Nanobody variants against an actinomycete antibiotic biosynthesis monooxygenase

The site on this antibiotic biosynthesis monooxygenase from Actinomycetes posed a problem of mixed chemistry. It was mostly helical, with alanines lying among long, charged side chains, so a binder had to cover small nonpolar patches while leaving each nearby charge with water or a partner. Nothing here was measured: the structures were predicted, and every judgment about binding was inferred from them.

The target sequence was: MIAQIVTLQVRPGELDGFTAAIAENAAASVATEDGCLQFDVVATAADDHSFVLYERYTDEAALAAHRATDHFARWTRAVGRYVVDGSKVNTVGTVTVHRG

The starting nanobody was: EVQLLESGGGEVQPGGSLRLSCAASGFTLDDYVMSWYRQAPGKQREWVSTIEINGDTYYAESVKGRFTISRDNAKNTLYLQMSSLRAEDTAVYYCARFGSAFYDYPPSKPYAVWGQGTLVTVKP

Structure prediction before any mutation:
Amino acid sequence: MIAQIVTLQVRPGELDGFTAAIAENAAASVATEDGCLQFDVVATAADDHSFVLYERYTDEAALAAHRATDHFARWTRAVGRYVVDGSKVNTVGTVTVHRG
Amino acid sequence: EVQLLESGGGEVQPGGSLRLSCAASGFTLDDYVMSWYRQAPGKQREWVSTIEINGDTYYAESVKGRFTISRDNAKNTLYLQMSSLRAEDTAVYYCARFGSAFYDYPPSKPYAVWGQGTLVTVKP
Repeated sequence: MIAQIVTLQVRPGELDGFTAAIAENAAASVATEDGCLQFDVVATAADDHSFVLYERYTDEAALAAHRATDHFARWTRAVGRYVVDGSKVNTVGTVTVHRG
Repeated sequence: EVQLLESGGGEVQPGGSLRLSCAASGFTLDDYVMSWYRQAPGKQREWVSTIEINGDTYYAESVKGRFTISRDNAKNTLYLQMSSLRAEDTAVYYCARFGSAFYDYPPSKPYAVWGQGTLVTVKP
């Protein structure tokens, strides 16, 4: 079981556009990808444009399949529009303990 | 007509290097998520590497540190630089385009486009 943790900052004035874009990607990922087990979007502070995405996939192939979806392509376009350049950091790891 | 054409495969000794090319026609390469896949005889096709529209790159754990995906938008060409090649890297390598164009939403064309493949053989 693989987790992807994404940290990012949203550009000034772009929170509504960002929220719509990530909500679409999260919903489509869980609904249509057999290998997407969880997709959480976390606001880290009320007055801050900082977000964390917590994503779980069955394996490496499932994460690769996620990146081959149409909703992922729309999301990566939205990153260019709404997310501060260079602020998005992806960390991928193996889940060693899971309680859900 | 949308086409992907791979080239640069061949025979190489263990520890050797090759650069694969994927010439794209009928679309602008940096408008799409682009990937390399490979298929060894009798195996399922497996993911190798992806470059997303914003330029972020991803690699399968089995190739990380040895392979580099890149693109040249002026030549509309995707590359896979392979180094420290091993016998287990022997496969037909395919480039693939995924997703719809920036301005083709919702998609009006087939979601995935695949090349014909190029054979890489790493001698035992």

Numbering ran sequentially along each chain, without an antibody scheme. Each mutant was made from the reference, meaning the best design up to that point, and compared with it.

The first mutation was F98V in the binder's CDR3. The starting design could not be placed reliably on the target, so F98, like all its residues, had no known partners. The mutant was expected to be a weaker binder, and its placement was also uncertain. Trading an aromatic ring for a short, branched side chain did not help in this background.

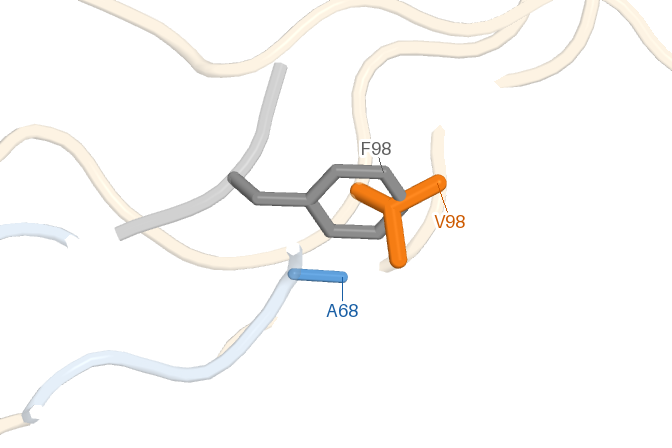
F98V near target A68, with the old side chain in gray, the new one in orange and the target in blue. Dashes in these pictures mark polar contacts in a single prediction; the text counts only contacts that most of the models share.

G99H put an imidazole ring on the next CDR3 position, which had carried no side chain. Weaker binding was predicted, again without a settled binding mode. Glycine allows backbone angles that other residues resist, and the loop may have needed that freedom.

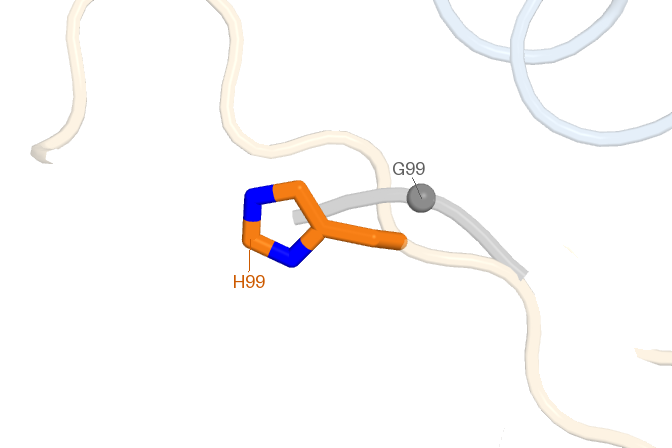
G99H, with no target residue close enough to draw.

In CDR2, D56Y exchanged a small acid with no assigned partner for a large, neutral aromatic. This mutant was expected to bind more weakly than the reference. It had no dependable interface to show whether the lost charge or the added bulk mattered.

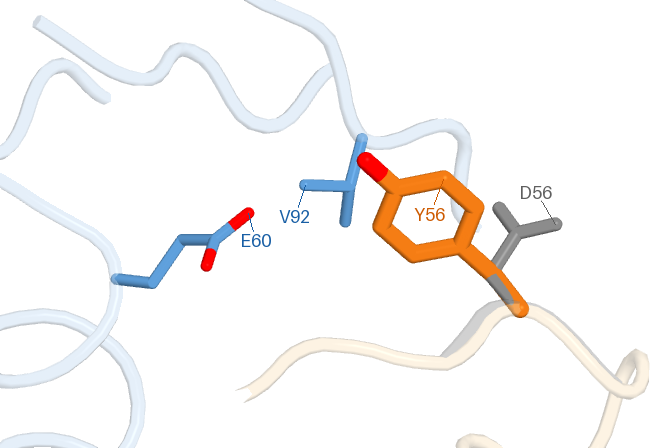
D56Y with target E60 and V92.

Y58F and G99Y came together, removing a hydroxyl in CDR2 and adding a ring in CDR3. The pair was expected to give a weaker binder, and its fit to the target stayed unresolved. That was consistent with a preference for glycine at position 99, although the two mutations could not be judged separately.

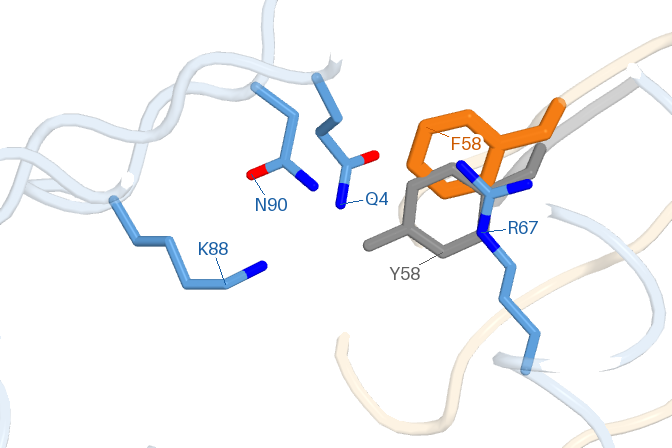
Y58F with target Q4, R67, K88 and N90.

Y58W replaced the same CDR2 tyrosine with the larger indole of tryptophan. The prediction was for a weaker binder. Keeping the position aromatic was apparently not sufficient, but there were no trustworthy contacts to explain why.

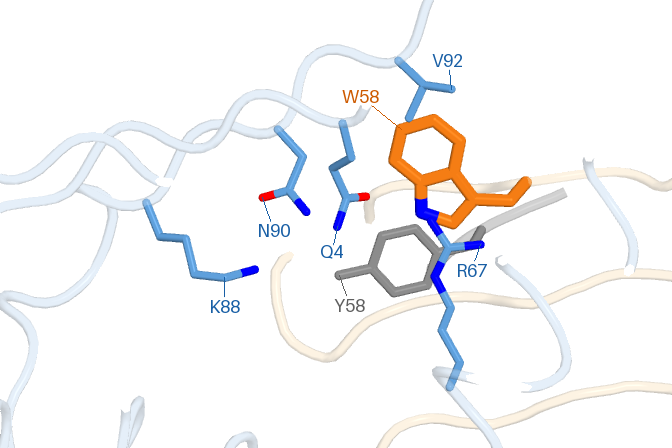
Y58W with target Q4, R67, K88, N90 and V92.

E52L turned a CDR2 glutamate into a nonpolar residue of similar size. Binding was expected to weaken, and no clear orientation emerged. Leucine is cheaper to bury than a carboxylate, but that helps only if a matching surface is within reach.

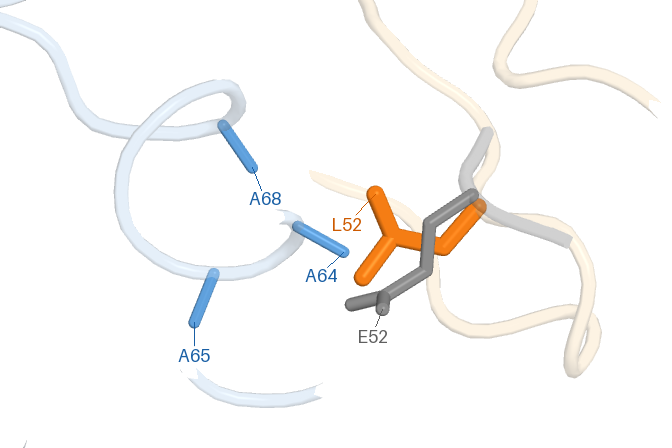
E52L with target A64, A65 and A68.

E52D shortened that acid while keeping its charge, and the accompanying S100K put a long, positive side chain into CDR3. The double mutant was expected to be a weaker binder. With the complex still ill defined, neither change could be singled out.

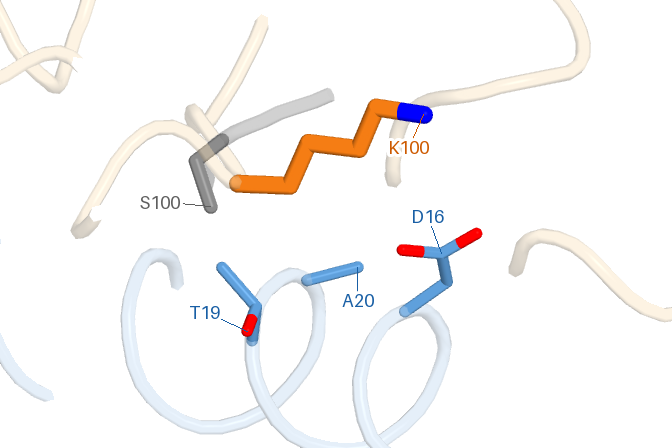
S100K with target D16, T19 and A20.

D31N neutralized a CDR1 aspartate with little change of shape. Predicted binding was weaker than for the reference. The near match in size suggested a role for the charge or its hydrogen bonding, though the model was too uncertain to identify a partner.

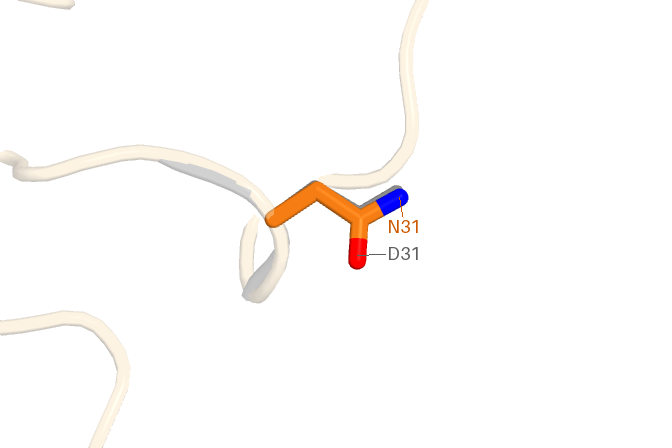
D31N, with no target residue within drawing range.

I53T made a CDR2 side chain smaller and more polar, while S100P constrained the CDR3 backbone. Together they were expected to weaken binding, and the nanobody still lacked a definite position. Proline also removes a backbone hydrogen bond donor, a possible cost that this pair did not isolate.

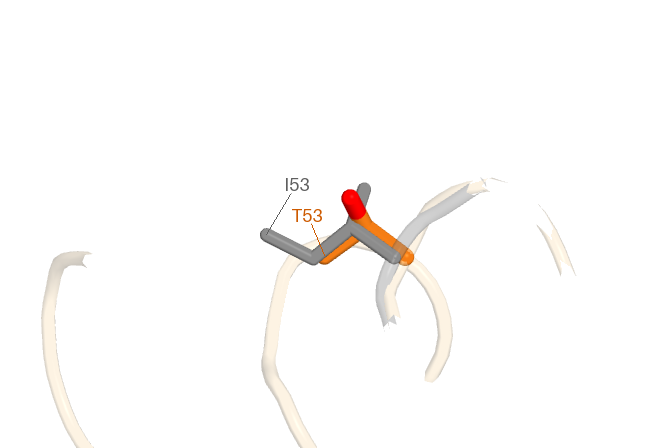
I53T, with no target residue near enough to show.

I53E added a negative charge to CDR2 and was paired with F98Y, which added a hydroxyl to the CDR3 ring. A weaker binder was expected. Both changes increased polarity, but no credible contacts linked that to the result.

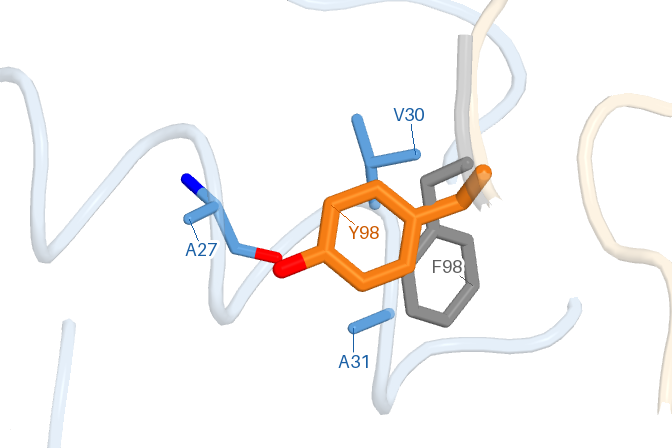
F98Y with target A27, V30 and A31.

Y105H and Y111V replaced two CDR3 tyrosines, neither with a known partner, with smaller residues. This combination was expected to be a weaker binder, so the starting design remained the reference. Losing aromatic surface may have cost packing within the loop or against the target, but the mutant's placement was too doubtful to tell.

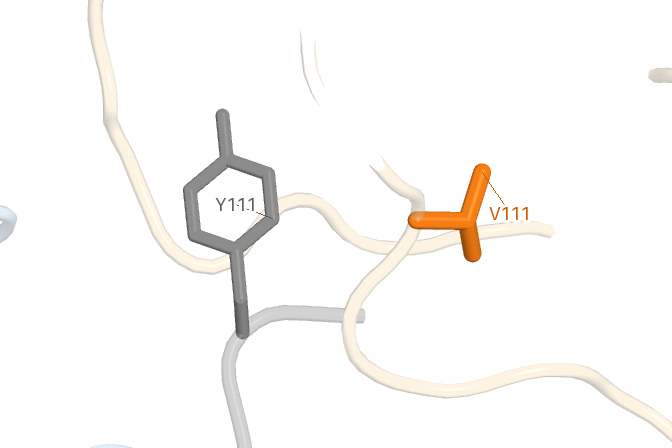
Y111V, with no target residue in range to be shown.

Y103G removed an entire aromatic side chain, of unknown contacts, from the middle of CDR3. This mutant was expected to be a stronger binder and became the reference. The nanobody now took up a defined position, although G103 itself made no consistent contact with the target. The benefit was therefore probably indirect: the tyrosine may have obstructed the approach, or glycine may have let the loop take a more suitable shape.

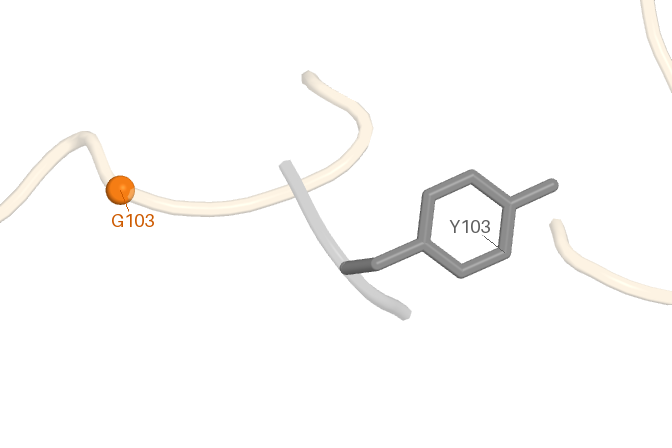
Y103G, with no target residue close enough to draw.

S108G removed the side chain of a CDR3 serine that followed two prolines and had no regular partner on the target. Stronger binding was predicted, and the mutation was carried forward with Y103G. G108 only grazed target T32 and T69. Elsewhere, binder A101 came to rest against target R74, while the salt bridge from binder E52 to target K88 and the hydrogen bond from binder Y58 to target N90 disappeared. A more pliable CDR3 may have seated itself well enough to outweigh those polar losses.

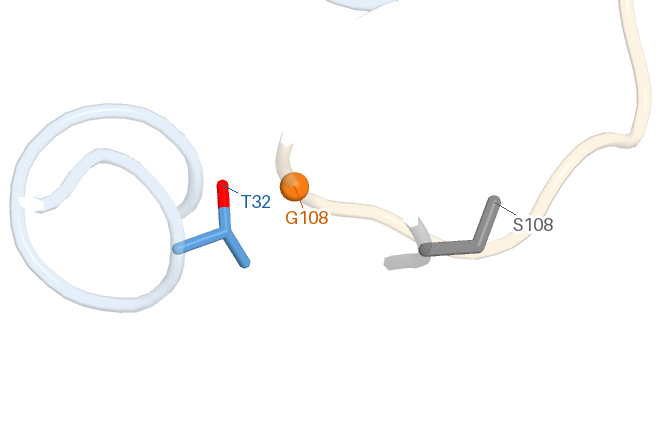
S108G with target T32.

S100R placed arginine where the CDR3 serine had made a hydrogen bond through its backbone to target D70. The mutant was expected to be a far weaker binder and could no longer be placed reliably. A positive charge near an aspartate might look attractive, but a backbone hydrogen bond requires close approach, which a long side chain may have prevented.

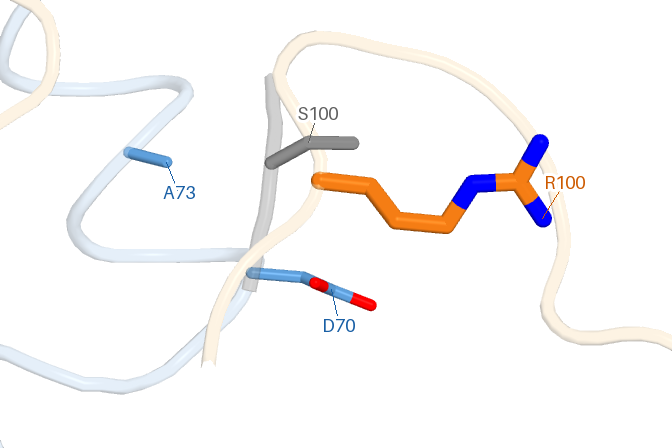
S100R with target D70 and A73.

Y58K substituted lysine for the CDR2 tyrosine that lay against target R67. Far weaker binding was expected, and the defined orientation was lost. An aromatic ring can rest favorably along an arginine, whereas lysine offers no flat face and brings a like charge. Lost packing and repulsion may both have contributed.

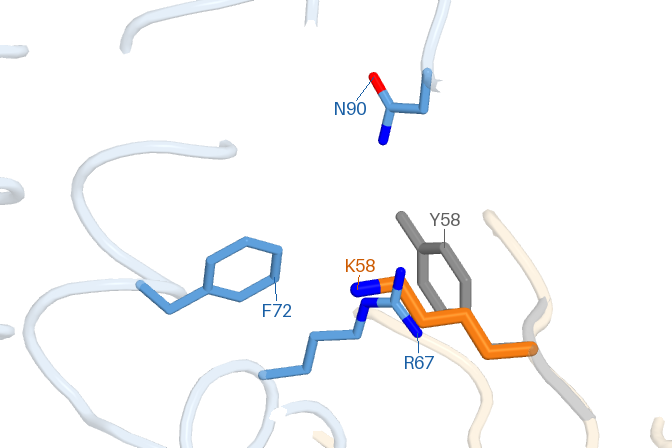
Y58K with target R67, F72 and N90.

Y59G and F98S took away two rings at once. Y59 in CDR2 had no lasting contact with the target, while F98 in CDR3 rested on target A68. The result was expected to be a much weaker binder, with no settled interface. Glycine at position 59 might have loosened the strand supporting CDR2, or serine might have suited position 98 poorly, and the pair could not distinguish these possibilities.

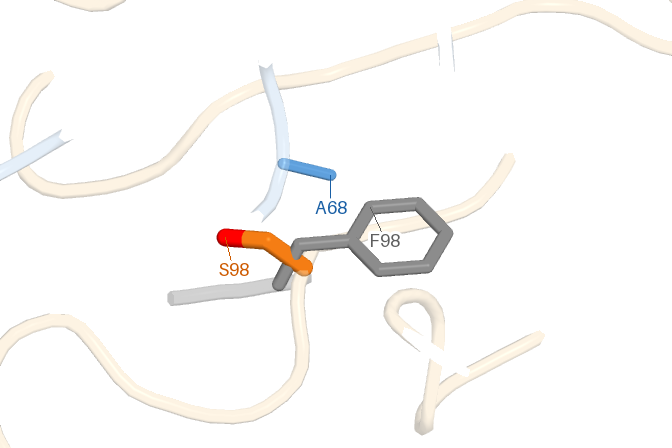
F98S with target A68.

S100Y tried a neutral aromatic in place of the serine whose backbone bonded to target D70. Predicted binding was far weaker, and the nanobody's position again became uncertain. Since tyrosine and arginine differ in charge but share bulk, crowding seemed the likeliest common cause. The earlier mutant containing S100K agreed with that reading, although it carried a second mutation.

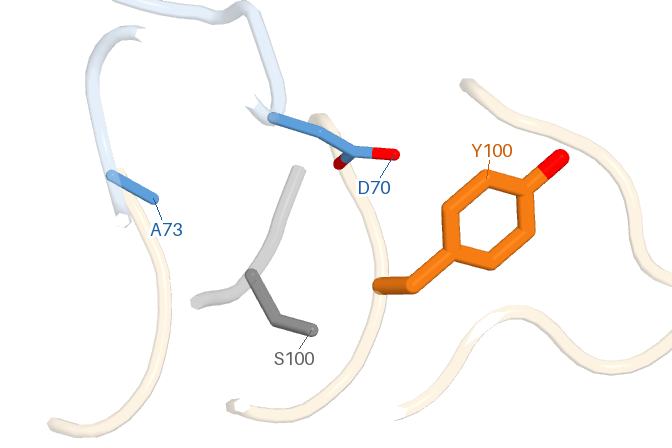
S100Y with target D70 and A73.

F98G removed the CDR3 ring that rested on target A68, this time with Y59 left in place. The mutant was expected to be a far stronger binder and became the reference, retaining Y103G and S108G. G98 only brushed A68, but CDR2 gained contacts: binder E52 lay against target R67, and binder I53 against target T76 and R77. The ring may have held the nanobody away from the helical surface. Smaller size alone was not a full explanation, since F98V had fared worse in the starting background and so had the pair containing F98S. Backbone preferences and the accompanying sequence probably mattered too.

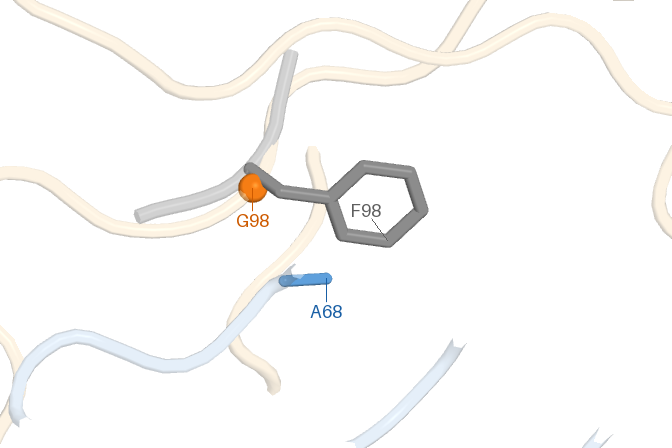
F98G with target A68.

G98N put a small amide on the glycine that brushed target A68, and Y105F removed the hydroxyl from a CDR3 tyrosine that lightly touched target D70. A stronger binder was expected, and both mutations were kept. N98 fitted against A68, while F105 remained at the fringe of D70. Binder V33 shifted from target A68 to F72 and A73, binder E52 moved from target R67 to T76, and binder I53 lost its contact with T76. Asparagine tolerates some of the backbone angles open to glycine, so it may have restored local packing without the bulk of a ring or the branching of valine. Neither mutation was tested alone, however, and the credit belonged to the pair.

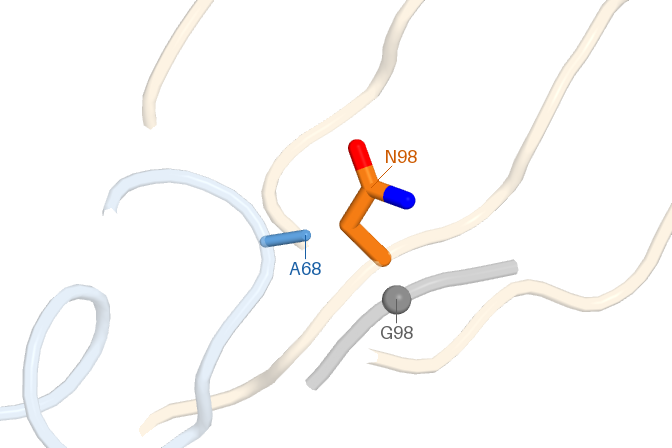
G98N with target A68.

That mutant was the best design overall. It differed from the start by F98N, Y103G, Y105F and S108G, all in CDR3, and was expected to be a far stronger binder, with a confidently modelled interface.

Its sequence was: EVQLLESGGGEVQPGGSLRLSCAASGFTLDDYVMSWYRQAPGKQREWVSTIEINGDTYYAESVKGRFTISRDNAKNTLYLQMSSLRAEDTAVYYCARNGSAFGDFPPGKPYAVWGQGTLVTVKP

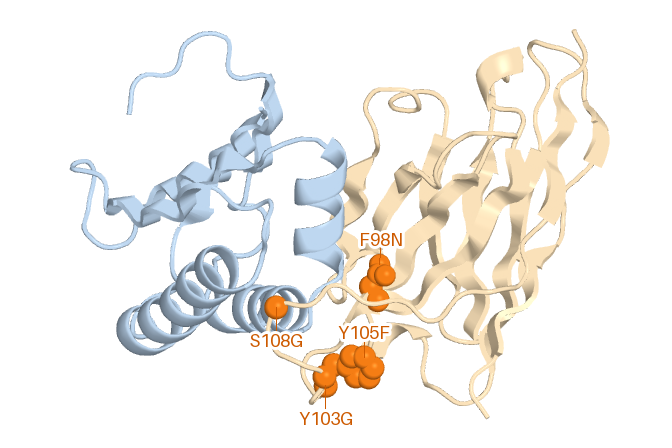
The final complex, with the target in pale blue, the binder in pale orange and the side chains that differ from the start as orange spheres.

The predictions favored a binder that brought its CDR3 backbone close to the target around A68 and D70. Binder N98 lay on A68, G99 made a main-chain hydrogen bond with the backbone of that same alanine, and the backbone of S100 bonded to D70. Binder Y111 both covered D70 and hydrogen bonded to it. Nonpolar side chains surrounded these bonds, with binder A101 against target R74 and R77, F102 against R77, and P110 against A65.

Outside CDR3, the favored interface combined packing with a few polar anchors. Binder V33, E52 and I53 covered the patch formed by target F72, A73 and T76, and binder N54 bonded to the backbone of T76. The acid at binder D56 formed a salt bridge with target K88, while binder Y58 lay along target R67 and hydrogen bonded to K88. In the framework, W47 rested on target E60 and A64, and the backbone of E61 bonded to target E60. Several of these positions were never mutated, so their importance rested on the modelled contacts alone.

Overall, the predictions favored asparagine or glycine at binder position 98, glycine at 99, 103 and 108, a small serine at 100, an acid at 56 and tyrosine at 58. They argued against bulky side chains at 98 through 100, against lysine at 58 beside the target's positive charges, and against replacing E52 with leucine. On this surface, giving CDR3 room and freedom to settle appeared more useful than adding large side chains to reach for contacts.